# Recognition of a helical surface on a DUF3577 protein by a nanobody

A surface that mixes nonpolar groups with carboxylates poses a chemical problem: the former favor burial, while the latter give up their water only at a cost. The DUF3577 domain-containing protein from Enterobacterales presented such a site, a helix flanked by strands and loops, to a nanobody of 117 residues. All structures and binding outcomes described here were computed predictions, and none was measured experimentally.

Target sequence: MTTHTERKYFDLHTRGLGYVNRLRTVTPKKGSPFMACTIAALRGTVSEPEYTYIDVRVYNAQAVSLLEGCQDALEKKQKVLIAFSIGDIYPECFTYQAGPKKDQCGCSIKGRLIKITTIKIDGHEVYREGAGESQPTDA

Starting nanobody: EVQLVESGGGLVQPGRSLTLSCAASGFDFSITEMGWYRQAPGKQRELVAAIFLRITKYADSVKGRFTISRDNAKNSIYLQMNSLRPEDTALYYCAAIRTLLSKKIYWGQGTQVTVSS

Residues were numbered sequentially along each chain, without an antibody numbering scheme. In the starting model, all three CDR loops of the binder met the target helix running from Q62 to D72. Each variant was made from, and compared with, the best design at that point, called the reference.

## The helix and its flanks

For the F52K variant, the predicted strength of binding shrank sharply. In the starting design, F52 of the binder's CDR2 lay against target L66, G69 and C70, where the absence of a glycine side chain left room for a ring. The lysine variant could not be placed reliably on the target. Presumably a flexible, charged side chain was a poor cover for this largely nonpolar patch.

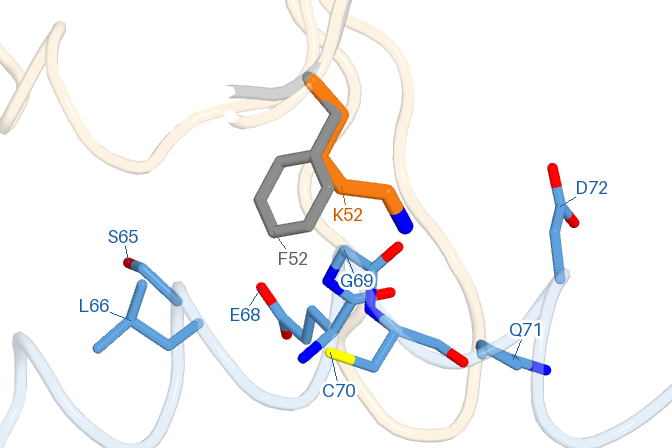
F52K is overlaid on the reference pose near target L66, G69 and C70, with the old side chain gray, the new one orange and target residues blue. Here and below, any dashes link polar atoms that lie close in one sampled model; only those that persist from model to model count as bonds in the text.

The consequence of L100H was weakened binding in the prediction. Binder L100, in CDR3, had nestled among target L23, M35, E68 and Q71, while its backbone formed a hydrogen bond to T25. No dependable geometry emerged for histidine, but its polar ring probably suited the target's leucine and methionine less well than an aliphatic chain did.

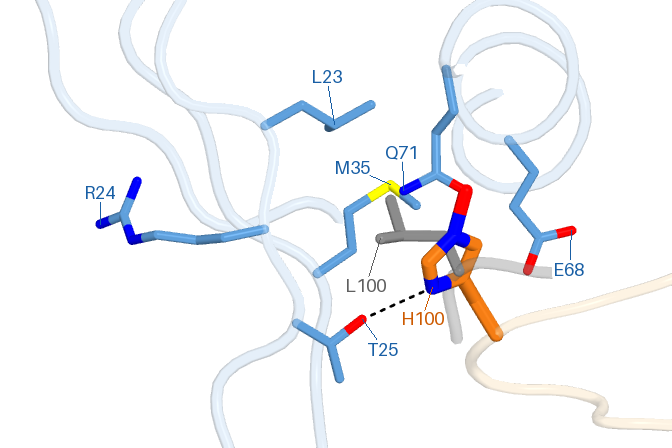
L100H is shown with target L23, T25, M35, E68 and Q71.

With I31L, the binder was predicted to hold the target less firmly. I31 of CDR1 had spanned target Q62, S65 and L66 on the helix and Y127 on a neighboring strand. The variant's contacts were uncertain. Since leucine has the same size and much the same hydrophobicity as isoleucine, the loss suggested that the position of the branch mattered.

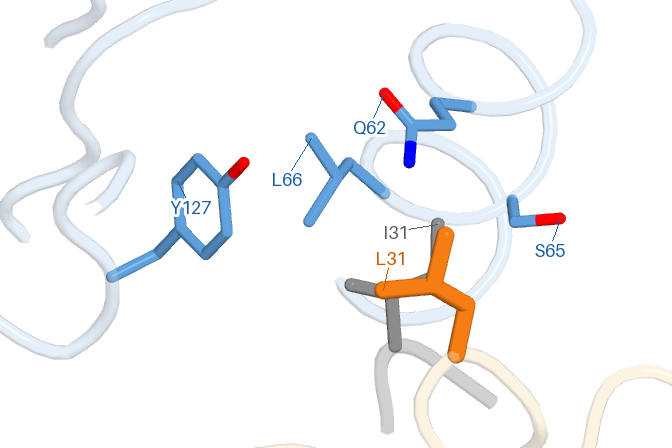
I31L appears beside target Q62, S65, L66 and Y127.

## The CDR2 face

Computed affinity for the target after K57Y was greatly reduced. Binder K57 had formed a salt bridge with target D72 at the end of the helix, and the variant had no trustworthy binding mode. A neutral phenol cannot replace an ion pair. The change may also have left D72 facing the binder's nearby E33 without a compensating positive charge.

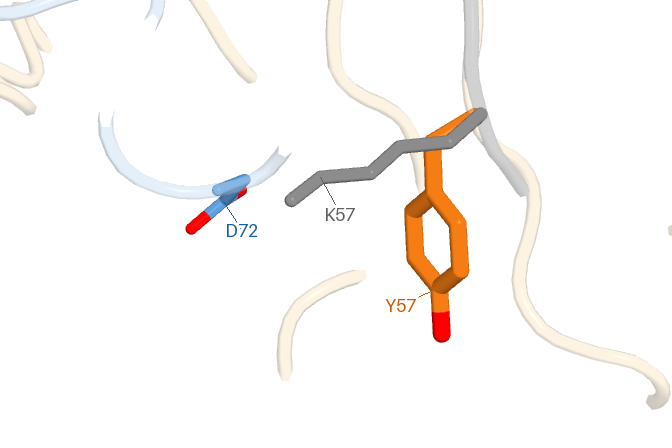
K57Y is superimposed on the reference pose next to target D72.

L53W caused modelled binding to deteriorate severely relative to the reference. Binder L53 had fitted between helix and strand, touching target L66, V126 and Y127. The position of the tryptophan could not be established, although a plausible reading was that the indole, despite its hydrophobicity, was too bulky for this junction.

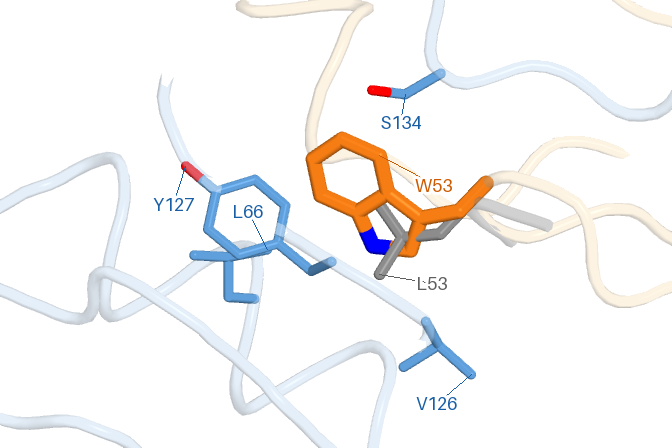
L53W is laid onto the reference pose among target L66, V126 and Y127.

With F52G in place, predicted binding was far weaker than for the reference. The mutation deleted the binder ring that had covered target L66, G69 and C70, and the complex was no longer well defined. Because glycine introduced no charge, the result suggested that losing the ring was costly in itself, though added loop flexibility may have contributed.

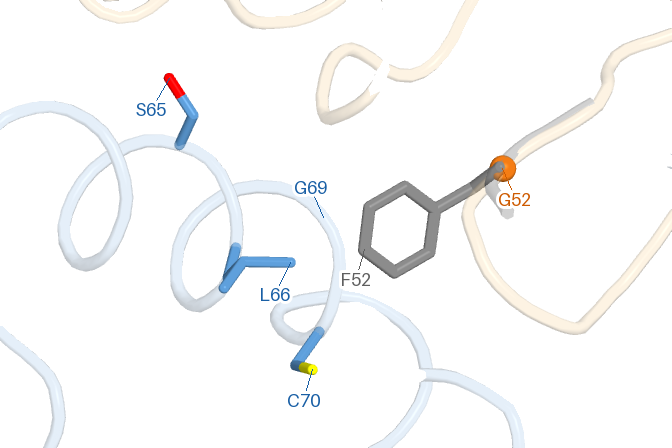
F52G is overlaid on the reference pose at target S65, L66, G69 and C70.

## CDR1 and CDR3 along the first turns of the helix

For the I31Y variant, the computed strength of binding fell. Whether tyrosine could keep any of the isoleucine's contacts with target Q62, S65, L66 and Y127 remained unresolved. Both an isomer and a larger aromatic residue had now fared worse, which pointed to a preference for the compact, β-branched shape at this binder position.

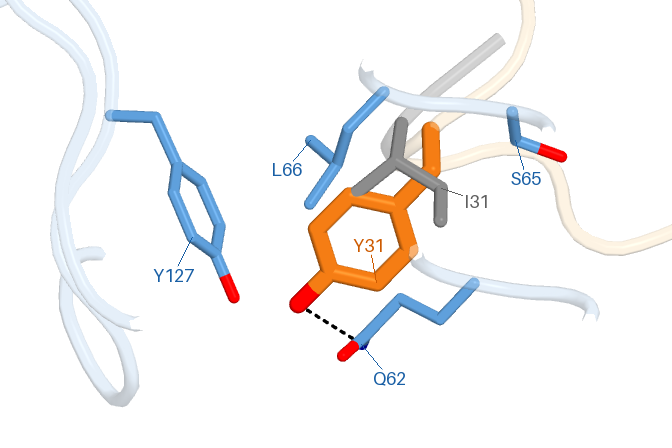
I31Y is drawn with target Q62, S65, L66 and Y127.

The predicted consequence of L101R was greatly weakened binding. Binder L101 had rested on a nonpolar cluster of target P33, F34 and V64, with a hydrogen bond from its backbone to E68. The arginine variant gave no reliable arrangement. Although a target carboxylate lay nearby, the leucine side chain had faced hydrocarbon, which would probably repay little of the cost of dehydrating a guanidinium group.

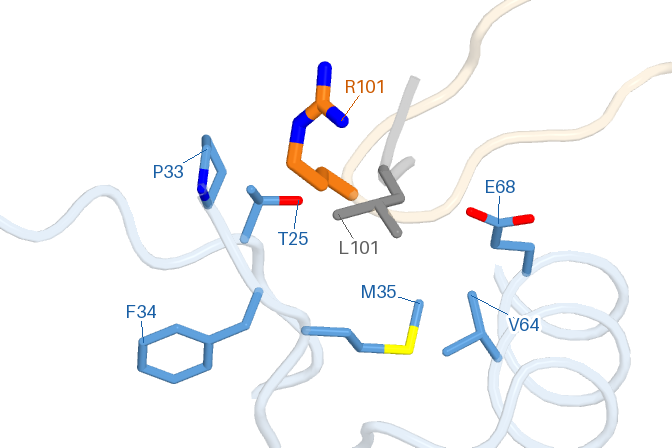
L101R is shown near target P33, F34, V64 and E68.

With R98L, the binder was expected to hold the target much less firmly. R98 of CDR3 had made a salt bridge with target E68, and the leucine variant could not be positioned with confidence. The shorter, uncharged side chain presumably left that carboxylate in the interface without a counterion. The starting design therefore remained the reference.

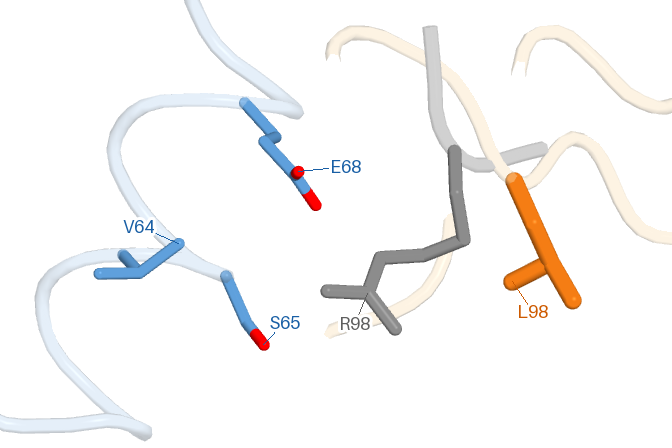
R98L appears alongside target V64, S65 and E68.

Predicted affinity after S102Y was greatly improved. S102 of the binder's CDR3 had only grazed target E68, and the tyrosine made similarly light contact with V64 and E68. Around it, binder R98 gained a hydrogen bond to target S65, and the backbone of binder T99 gained one to E68, while the backbone of L101 lost its bond to that residue.

The tyrosine's own contacts did not explain so large a gain. It may have acted indirectly, by settling CDR3 more favorably against the helix. S102Y was carried forward in the new reference.

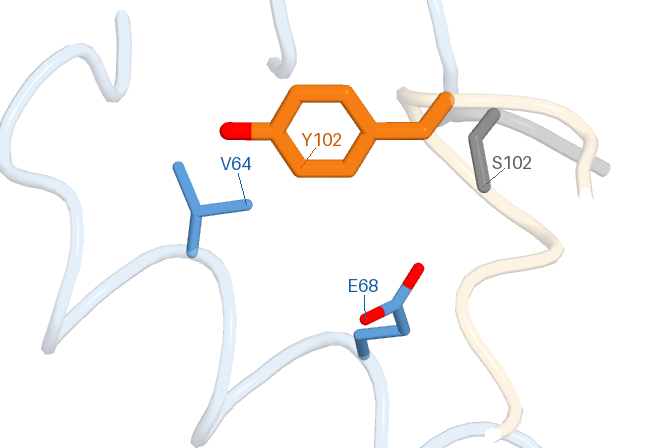
S102Y is drawn beside target V64 and E68.

## The far end of the helix and the CDR1 rim

F52Q made computed binding deteriorate steeply relative to the new reference. No credible placement was found for the variant, so the fate of the contacts with target L66, G69 and C70 was unknown. Glutamine offered the binder moderate bulk without charge, but its polar amide was apparently no substitute for a phenyl ring.

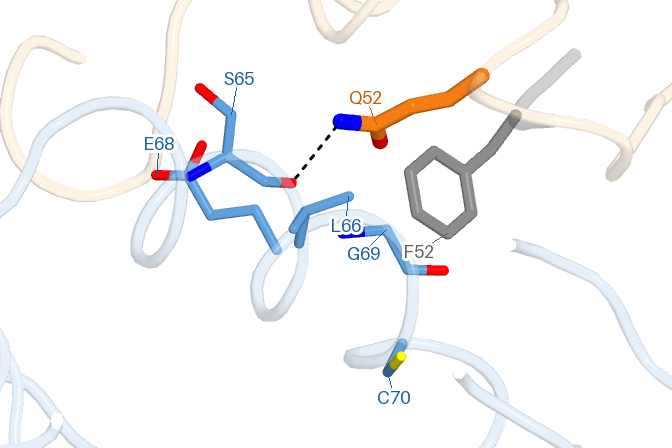
F52Q is shown against target S65, L66, E68, G69 and C70.

With S30G in place, predicted binding was about the same as for the reference. Neither serine nor glycine at this CDR1 position kept a persistent contact with the target, which probably accounted for the tolerance. A hydrogen bond from binder R54 to the backbone of target E125 disappeared without evident cost. The mutation was not retained.

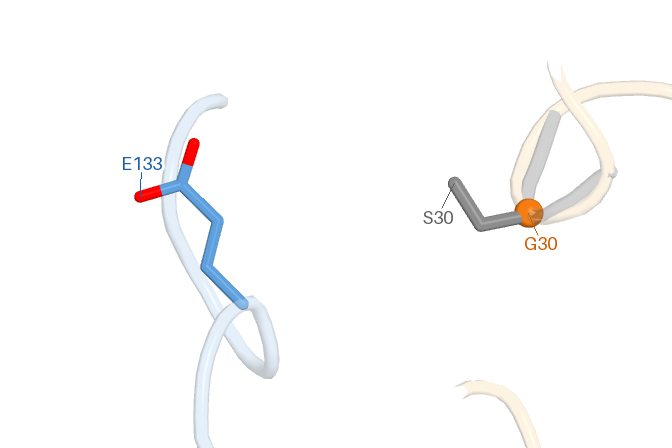
S30G is drawn with target E133.

For the E33K variant, the predicted strength of binding grew. E33 of the binder's CDR1 had held a negative charge close to target D72, whereas lysine formed a salt bridge with it. Binder T99 also gained a hydrogen bond to target Q71. In exchange, the binder lost the K57 salt bridge to D72, the R54 hydrogen bond to the backbone of E125, and a bond from the L100 backbone to E68.

Turning a repulsion into an attraction was the likeliest source of the gain. Taken with K57Y, the result suggested that D72 needed a cationic partner, which either binder position could supply. E33K joined S102Y in the reference.

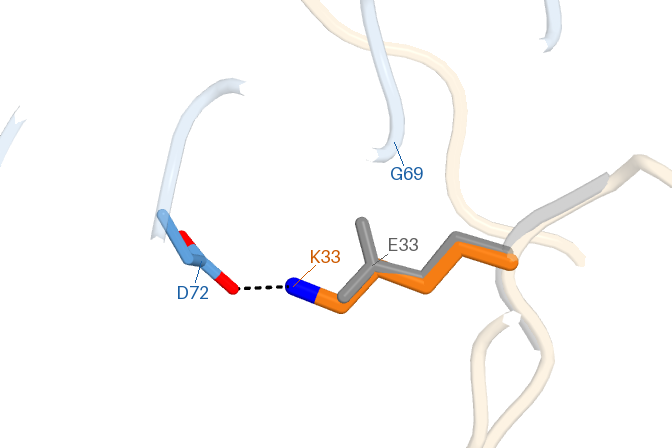
E33K appears next to target G69 and D72.

## The middle of the helix

The consequence of F52L was a large weakening of modelled binding. Leucine preserved the nonpolar character of the binder residue facing target L66, G69 and C70, yet the variant's orientation on the target was uncertain. Hydrophobicity alone thus seemed insufficient. The losses with lysine, glycine, glutamine and leucine were all consistent with a need for a broad, flat ring over the target's glycine.

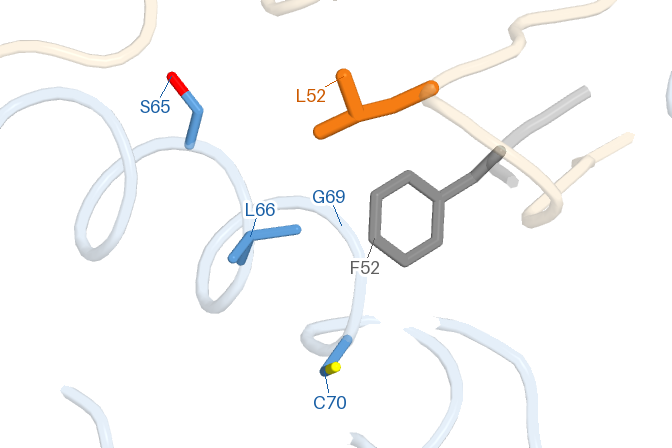
F52L is shown with target S65, L66, G69 and C70.

With R98H, the binder held the target less firmly in the prediction. In the reference, its arginine lay along target E68, formed a salt bridge with it and made a hydrogen bond to S65. Histidine made only a hydrogen bond to E68, although the backbone of binder L100 regained its bond to the same residue. Shorter and mostly neutral, histidine appeared to replace arginine only in part. Its polarity may explain why the loss was milder than with R98L, but the two mutations were made in different references.

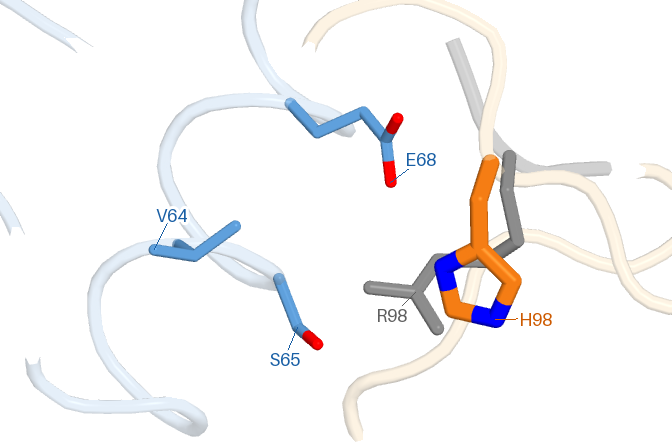
R98H is drawn near target V64, S65 and E68.

## The interface as a whole

The best design was E33K+S102Y, which was predicted to bind far better than the starting nanobody and had a confidently modelled interface.

Its sequence: EVQLVESGGGLVQPGRSLTLSCAASGFDFSITKMGWYRQAPGKQRELVAAIFLRITKYADSVKGRFTISRDNAKNSIYLQMNSLRPEDTALYYCAAIRTLLYKKIYWGQGTQVTVSS

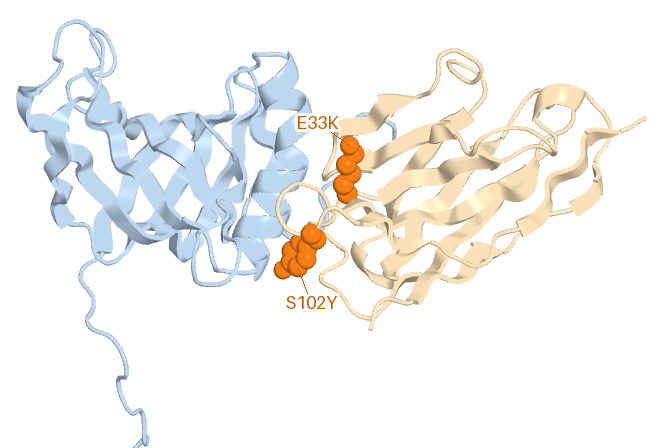
The whole E33K+S102Y complex is shown with the target pale blue, the binder pale orange and the mutated side chains as orange spheres.

The predictions favored closely fitted nonpolar side chains on the binder: a flat ring at 52 over target G69, isoleucine at 31 and leucine at 53 between helix and strand, and leucines at 100 and 101 against the patches around target M35 and F34. They also favored positive partners for the helix's carboxylates, with binder R98 facing target E68 and binder K33 facing D72. Tyrosine was preferred to serine at binder position 102, for reasons that remained unclear, while position 30 tolerated glycine.

The changes to avoid, by the same predictions, were polar or charged groups on the nonpolar patches, altered size or branching at the fitted positions, an acidic residue beside target D72, and removal of a carboxylate's positive partner without a replacement.